# A nanobody against a Gnk2-homologous domain

The starting design is a nanobody that lies across a sheet and its neighbouring loops in a Gnk2-homologous domain of Arabidopsis thaliana cysteine-rich receptor-like protein kinase 8. Every structure and change in binding here comes from computation, not experiment.

Target: FYLNHDCPNRTTYSSNSTYSTNLKTLLSSFASRNASYSTGFQNIRAGQTPDRVTGLFLCRGDLSPEVCSNCVAFSVNESLTRCPNQREAVFYYEECILRYSHKNF

Starting design: QVQLQESGGGLVQAGGSLRLSCKASGISLRIYEVTWYRQAPGKERELVALILSKGRAMTVDSVKGRFTISRDNVQNTVYLEMNNLKPEDTAVYYCNADRLGTDDNYWGQGTQVTVSS

Predicted starting complex, target first:
Amino acid sequence: FYLNHDCPNRTTYSSNSTYSTNLKTLLSSFASRNASYSTGFQNIRAGQTPDRVTGLFLCRGDLSPEVCSNCVAFSVNESLTRCPNQREAVFYYEECILRYSHKNF
Amino acid sequence: QVQLQESGGGLVQAGGSLRLSCKASGISLRIYEVTWYRQAPGKERELVALILSKGRAMTVDSVKGRFTISRDNVQNTVYLEMNNLKPEDTAVYYCNADRLGTDDNYWGQGTQVTVSS
Repeated sequence: FYLNHDCPNRTTYSSNSTYSTNLKTLLSSFASRNASYSTGFQNIRAGQTPDRVTGLFLCRGDLSPEVCSNCVAFSVNESLTRCPNQREAVFYYEECILRYSHKNF
Repeated sequence: QVQLQESGGGLVQAGGSLRLSCKASGISLRIYEVTWYRQAPGKERELVALILSKGRAMTVDSVKGRFTISRDNVQNTVYLEMNNLKPEDTAVYYCNADRLGTDDNYWGQGTQVTVSS
């Protein structure tokens, strides 16, 4: 279940930018990587400086891979709807956290 | 001047316990997301535990039930309590403080944890 999100309006990106492409690549990677759901954690990067996106997801350690993948997939879709064009966001669910930013973390 | 200082590492036998501290100066950790990472020689840095500015804590599956992250806003310190330590927990442990929507992303210099069999 959704608990909260935060996507500050301080930094944005253009819908046609390299950053937008890199973010979509990163988010798609979270939705397609089967091994990451069994460990419940993935921290990856897409693209090159100055357009690099860093992201992570973290599932609760007591979840099955299926519950983890469902939460991550849902949060990916929500980020595109609730945080259009913001460079960074964090989404909090009971089951998982999704976070991305232009900062290296 | 912002600084994060890790402490509490050391040598311990398998099954033992350690408590790591990440004490901040120059910022108030109350409003930061604080994460513990670890890195063994020749390996990539990996996330171990996270505590949100709003107090929710999460740990990765490999340390669940053994490690606990907590925050003391009065002492401006985040802790990692490590119990039932195993040789595979041997690494340098780093804390990171990050605040969404700012340029703030701070790292400590790390503290060594060595678990002998």

Numbering is sequential along each chain, without an antibody scheme. The binder's CDR2 and nearby framework cover target Phe41, Leu58, Tyr92 and Ile97, while CDR3 meets target Asp6, Glu88, Arg99 and Lys103. Each design edits the template, the best binder so far.

## 1. G101Q

Binder Gly101, in CDR3, hydrogen-bonds through its backbone to target Arg10 and Glu88. What happens when it becomes glutamine?

Predicted binding is weaker, and the design has no reliable pose. The loop may need glycine's small size or backbone freedom here.

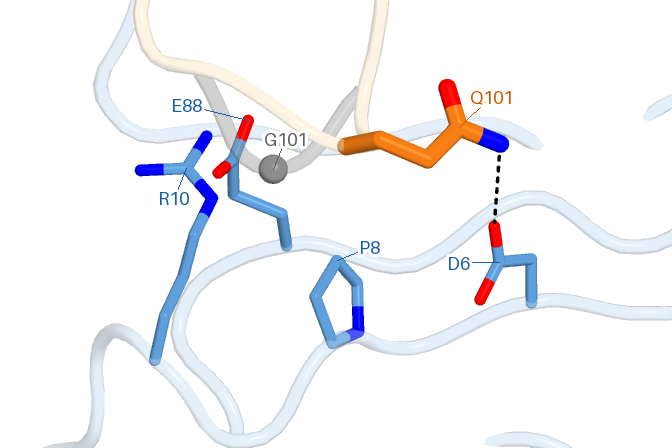
G101Q near target Asp6, Pro8, Arg10 and Glu88, with the old side chain gray, the new one orange and target residues blue. Only one of the repeated predictions is pictured each time, with dashes for its possible hydrogen bonds; a bond that most other predictions lack is treated as absent in the text.

## 2. D103Y

Binder Asp103, also in CDR3, only grazes target Arg10 and Lys103. How does tyrosine fare in its place?

It is predicted to be harmful, leaving the binder's placement uncertain. An acid may complement those basic residues even without close contact.

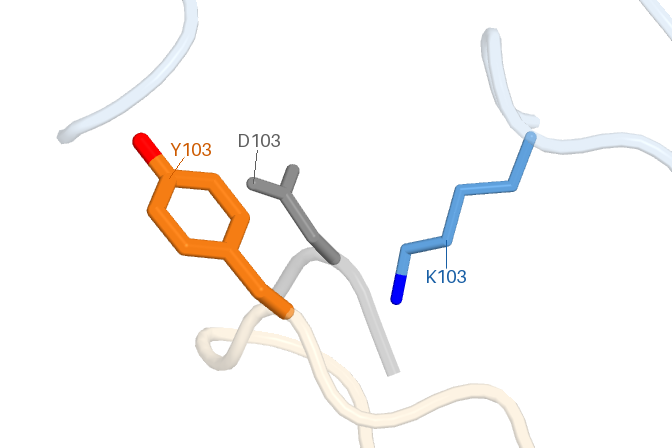
D103Y beside target Lys103.

## 3. D98S and L100I

In CDR3, binder Asp98 forms salt bridges with target Arg99 and Lys103, and binder Leu100 rests against target Asp6, Pro8, Glu88, Ala89 and Val90. What do serine and isoleucine do together?

The design ranks worse, with no dependable pose. Serine gives up the charge and isoleucine branches closer to the backbone, so either could be responsible.

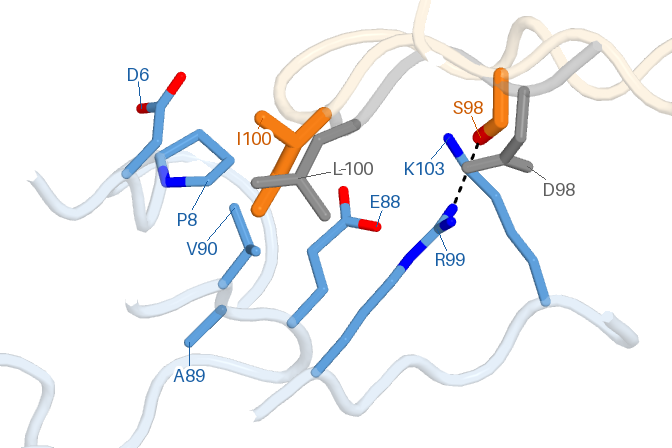
D98S and L100I with target Asp6, Pro8, Glu88, Ala89, Val90, Arg99 and Lys103.

## 4. N105D

Binder Asn105, in CDR3, brushes target Asn104 and Phe105. What follows from swapping its amide for an acid?

The design is predicted to bind worse and cannot be placed with confidence. Such light contacts do not explain the loss.

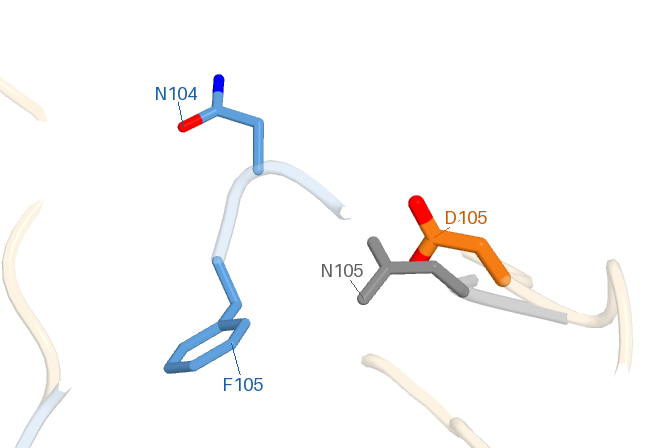
N105D near target Asn104 and Phe105.

## 5. T35Y and R56Y

Binder Thr35, in CDR1, has no lasting target contact, while binder Arg56, in CDR2, hydrogen-bonds to the backbone of target Tyr93 and Glu94. What if both become tyrosine?

The pair comes out ahead in the prediction and enters the template. Tyr35 lies against target Arg99 and hydrogen-bonds to it. Tyr56 keeps the bond to Tyr93, though not Glu94, and packs against target Leu3, Tyr92 and Ile97, while binder Met58 loses Ile97. Tyrosine offers both a broad ring and a hydroxyl, which plausibly suits these sites, but the credit cannot be divided between the edits.

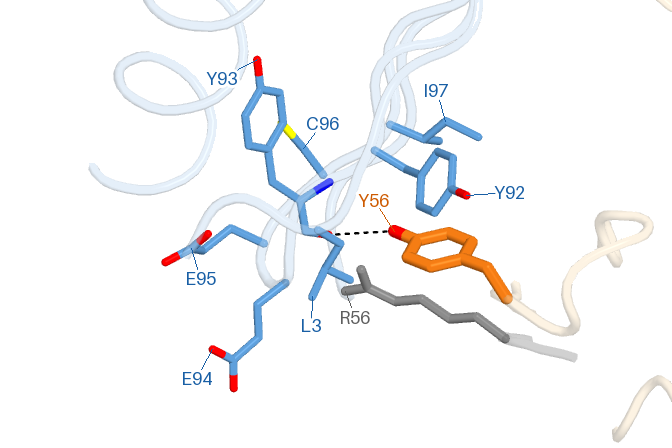
R56Y among target Leu3, Tyr92, Tyr93, Glu94, Glu95, Cys96 and Ile97.

## 6. G101R

In this template, the backbone of binder Gly101 bonds to target Glu88. How does arginine do next to that acid?

Predicted binding is far weaker, and no clear pose emerges. As with glutamine, the loop may be unable to accommodate a side chain, even one of complementary charge.

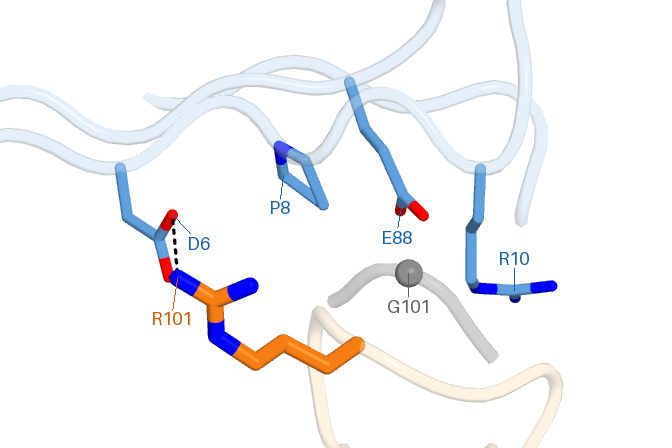
G101R near target Asp6, Pro8, Arg10 and Glu88.

## 7. Y35R and D98E

Binder Tyr35 and Asp98 both engage target Arg99, and Asp98 also pairs with target Lys103. What comes of arginine at 35 and glutamate at 98?

This design ranks far worse and lacks a trustworthy pose. Arg35 could repel target Arg99, and the longer acid could misalign the salt bridges; the effects are not separated.

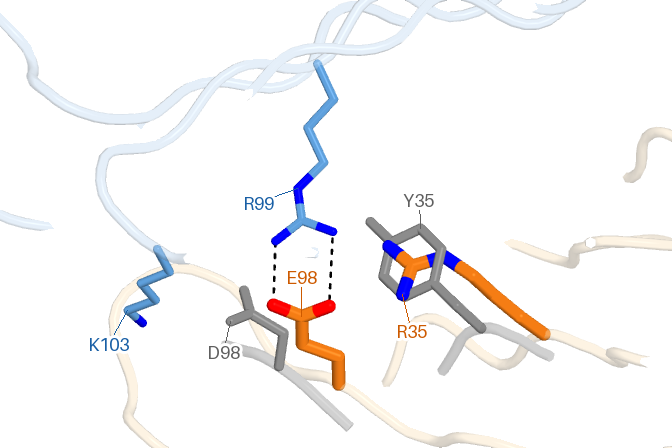
Y35R and D98E with target Arg99 and Lys103.

## 8. M58E

Binder Met58, in CDR2, lies on target Leu58, Cys59, Arg60 and Cys96. What does glutamate change?

The edit is predicted to be harmful. Glu58 retains only Leu58 and forms no salt bridge with Arg60. Binder Tyr56 loses its bond to target Tyr93, and binder Asp98 its packing on target Arg99, although binder Asp103 gains a salt bridge to target Arg10. This largely nonpolar patch probably suits methionine better than a charge.

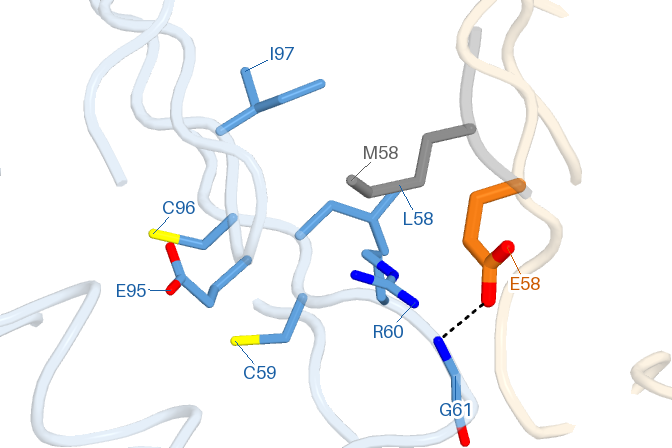
M58E with target Leu58, Cys59, Arg60, Gly61, Glu95, Cys96 and Ile97.

## 9. Y35K and D98N

Binder Tyr35 hydrogen-bonds to target Arg99, and binder Asp98 pairs with it and target Lys103. How do lysine at 35 and asparagine at 98 compare?

They come out far behind in the prediction, with the pose unresolved. Adding a positive charge and removing a negative one could each be costly beside these basic residues.

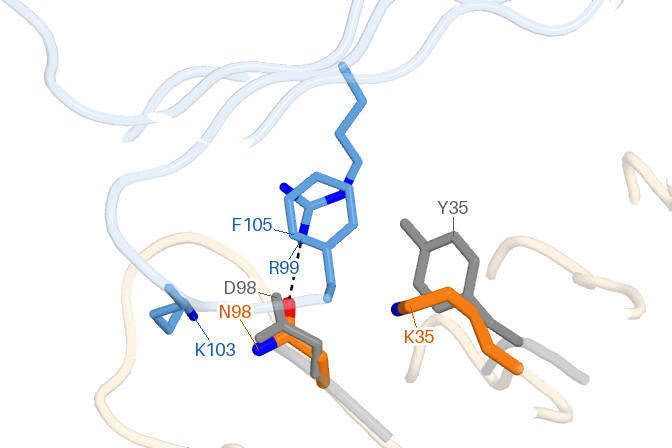
Y35K and D98N near target Arg99, Lys103 and Phe105.

## 10. D98Y

Binder Asp98 bridges target Arg99 and Lys103, but also sits near the like charge of target Glu88. What is the net effect of tyrosine?

The design is predicted to bind far worse and has no credible pose. This lone edit shows that position 98 matters in itself. Lost salt bridges, added bulk or both probably outweigh any relief from repulsion.

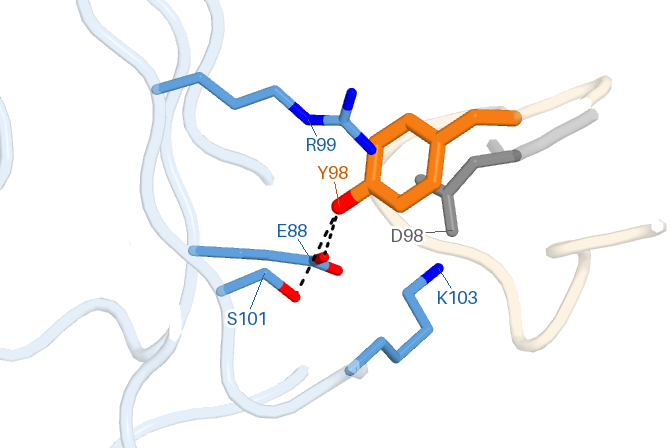
D98Y with target Glu88, Arg99, Ser101 and Lys103.

## 11. R99W

The binder's own Arg99, in CDR3, hydrogen-bonds to target Lys103 through its backbone. What happens with tryptophan there?

Predicted binding is weaker. The backbone bond survives, but the ring finds no target contact, and binder Asn105 loses a hydrogen bond to the backbone of target Asn104. The cost may be indirect, through the shape of CDR3.

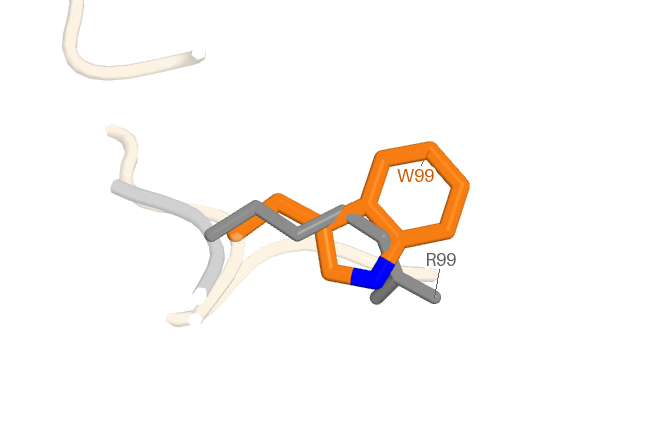
R99W, with no target residue close enough to be drawn.

## 12. E33H

Binder Glu33, in CDR1, makes no consistent contact with the target. Does histidine alter the outcome?

The design ranks far better and becomes the template. His33 hydrogen-bonds to target Asp6, so a likely reason is that a hydrogen-bond donor replaces an acid near another acid. Binder Tyr56 and Leu100 gain packing on target Tyr93 and Ala89, respectively, while binder Lys64 and Asp98 lose theirs on target Gly61 and Arg99.

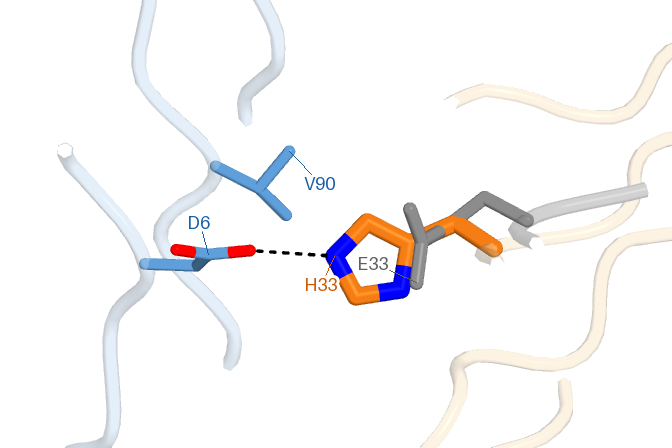
E33H near target Asp6 and Val90.

## 13. G101S

Binder Gly101 still makes its backbone bond to target Glu88. How does a side chain as small as serine's fare?

It is predicted to be very harmful, and the pose becomes uncertain. With glutamine, arginine and serine all ranking lower, the position seems to need a backbone shape or close approach that glycine allows.

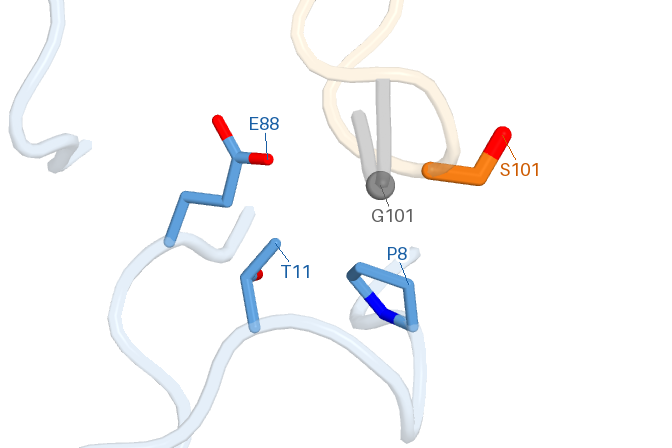
G101S laid onto the template's pose, with target Pro8, Thr11 and Glu88.

## 14. L52I

Binder Leu52, in CDR2, sits against target Tyr92 and Ile97. What does its isomer isoleucine do?

It comes out behind in the prediction. Ile52 keeps both contacts and binder His33 gains packing on target Asp6, but binder Tyr56 loses target Ile97. The different branching may disturb how neighbouring side chains fit together.

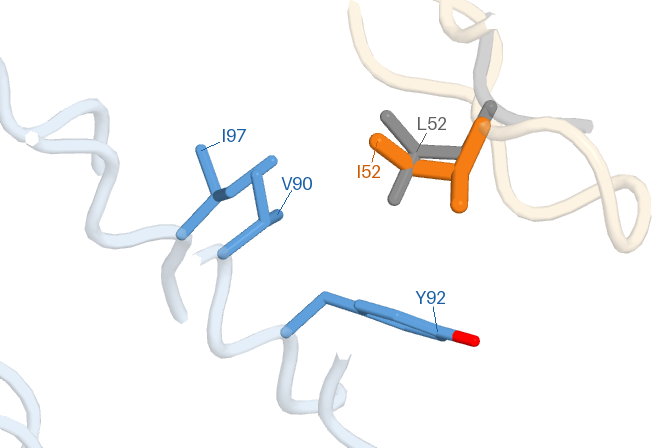
L52I with target Val90, Tyr92 and Ile97.

## 15. L52I and D98T

Binder Leu52 contacts target Tyr92 and Ile97, and binder Asp98 pairs with target Arg99 and Lys103. What results from isoleucine at 52 plus threonine at 98?

Predicted binding is far weaker. Ile52 holds only Tyr92, and binder Tyr56 gains target Leu3 but loses packing on target Tyr93. Thr98 touches and hydrogen-bonds to target Arg99, but the salt bridges are gone. Since L52I alone costs less, D98T probably adds to the loss, with a neutral hydroxyl substituting poorly for the acid.

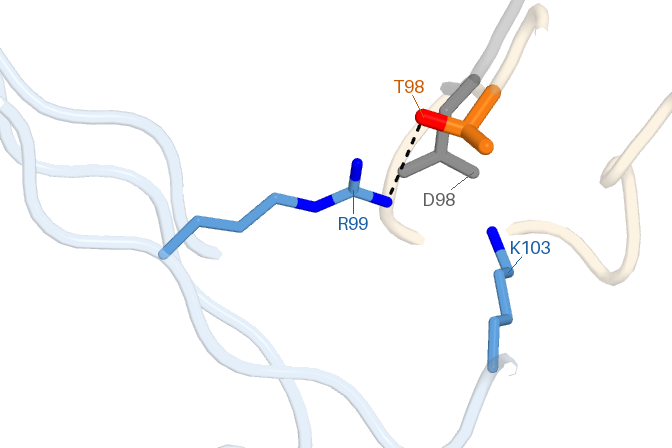
D98T beside target Arg99 and Lys103.

## 16. D104R

Binder Asp104, in CDR3, hydrogen-bonds through its backbone to target Lys103. What does reversing its charge do?

The edit is predicted to be helpful and is kept. Arg104 itself hardly reaches Lys103, but binder Thr102 gains a hydrogen bond to that lysine. A small rearrangement of the loop is possible, though the contacts do not fully explain the gain.

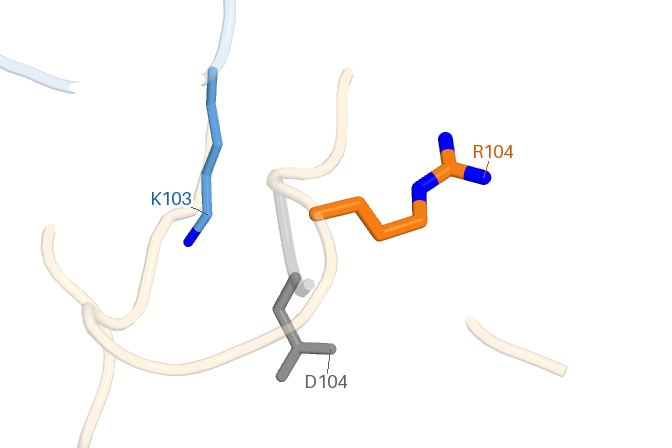
D104R beside target Lys103.

## What the target wants

This last design is the best overall. It carries E33H, T35Y, R56Y and D104R, has a confidently modelled interface, and is predicted to bind far better than the start.

Final design: QVQLQESGGGLVQAGGSLRLSCKASGISLRIYHVYWYRQAPGKERELVALILSKGYAMTVDSVKGRFTISRDNVQNTVYLEMNNLKPEDTAVYYCNADRLGTDRNYWGQGTQVTVSS

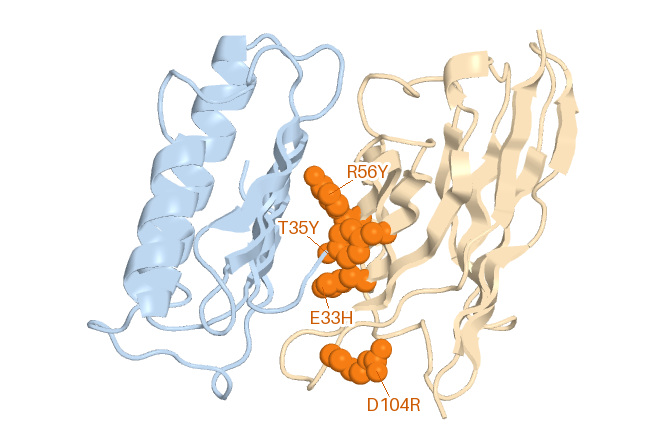
The final complex, with the target pale blue, the binder pale orange and side chains that differ from the start as orange spheres.

Over target Leu3, Leu58, Tyr92 and Ile97, the predictions favor nonpolar and aromatic binder residues: leucine at 52, methionine at 58 and tyrosine at 56, whose benefit is seen only together with Tyr35. Around target Arg99 and Lys103, they favor that tyrosine at binder position 35 and aspartate at 98. Near target Asp6 and Glu88, they favor histidine at binder position 33 and glycine at 101, with Leu100 packed alongside. Elsewhere in CDR3, arginine is preferred at 104, and Arg99, Asp103 and Asn105 each outrank the one alternative tried.

The predictions argue against a side chain at binder position 101, replacing Asp98, an acid at 33 or 58, and isoleucine at 52. A positive charge at 35 also looks unfavorable, although it appears only alongside edits to Asp98.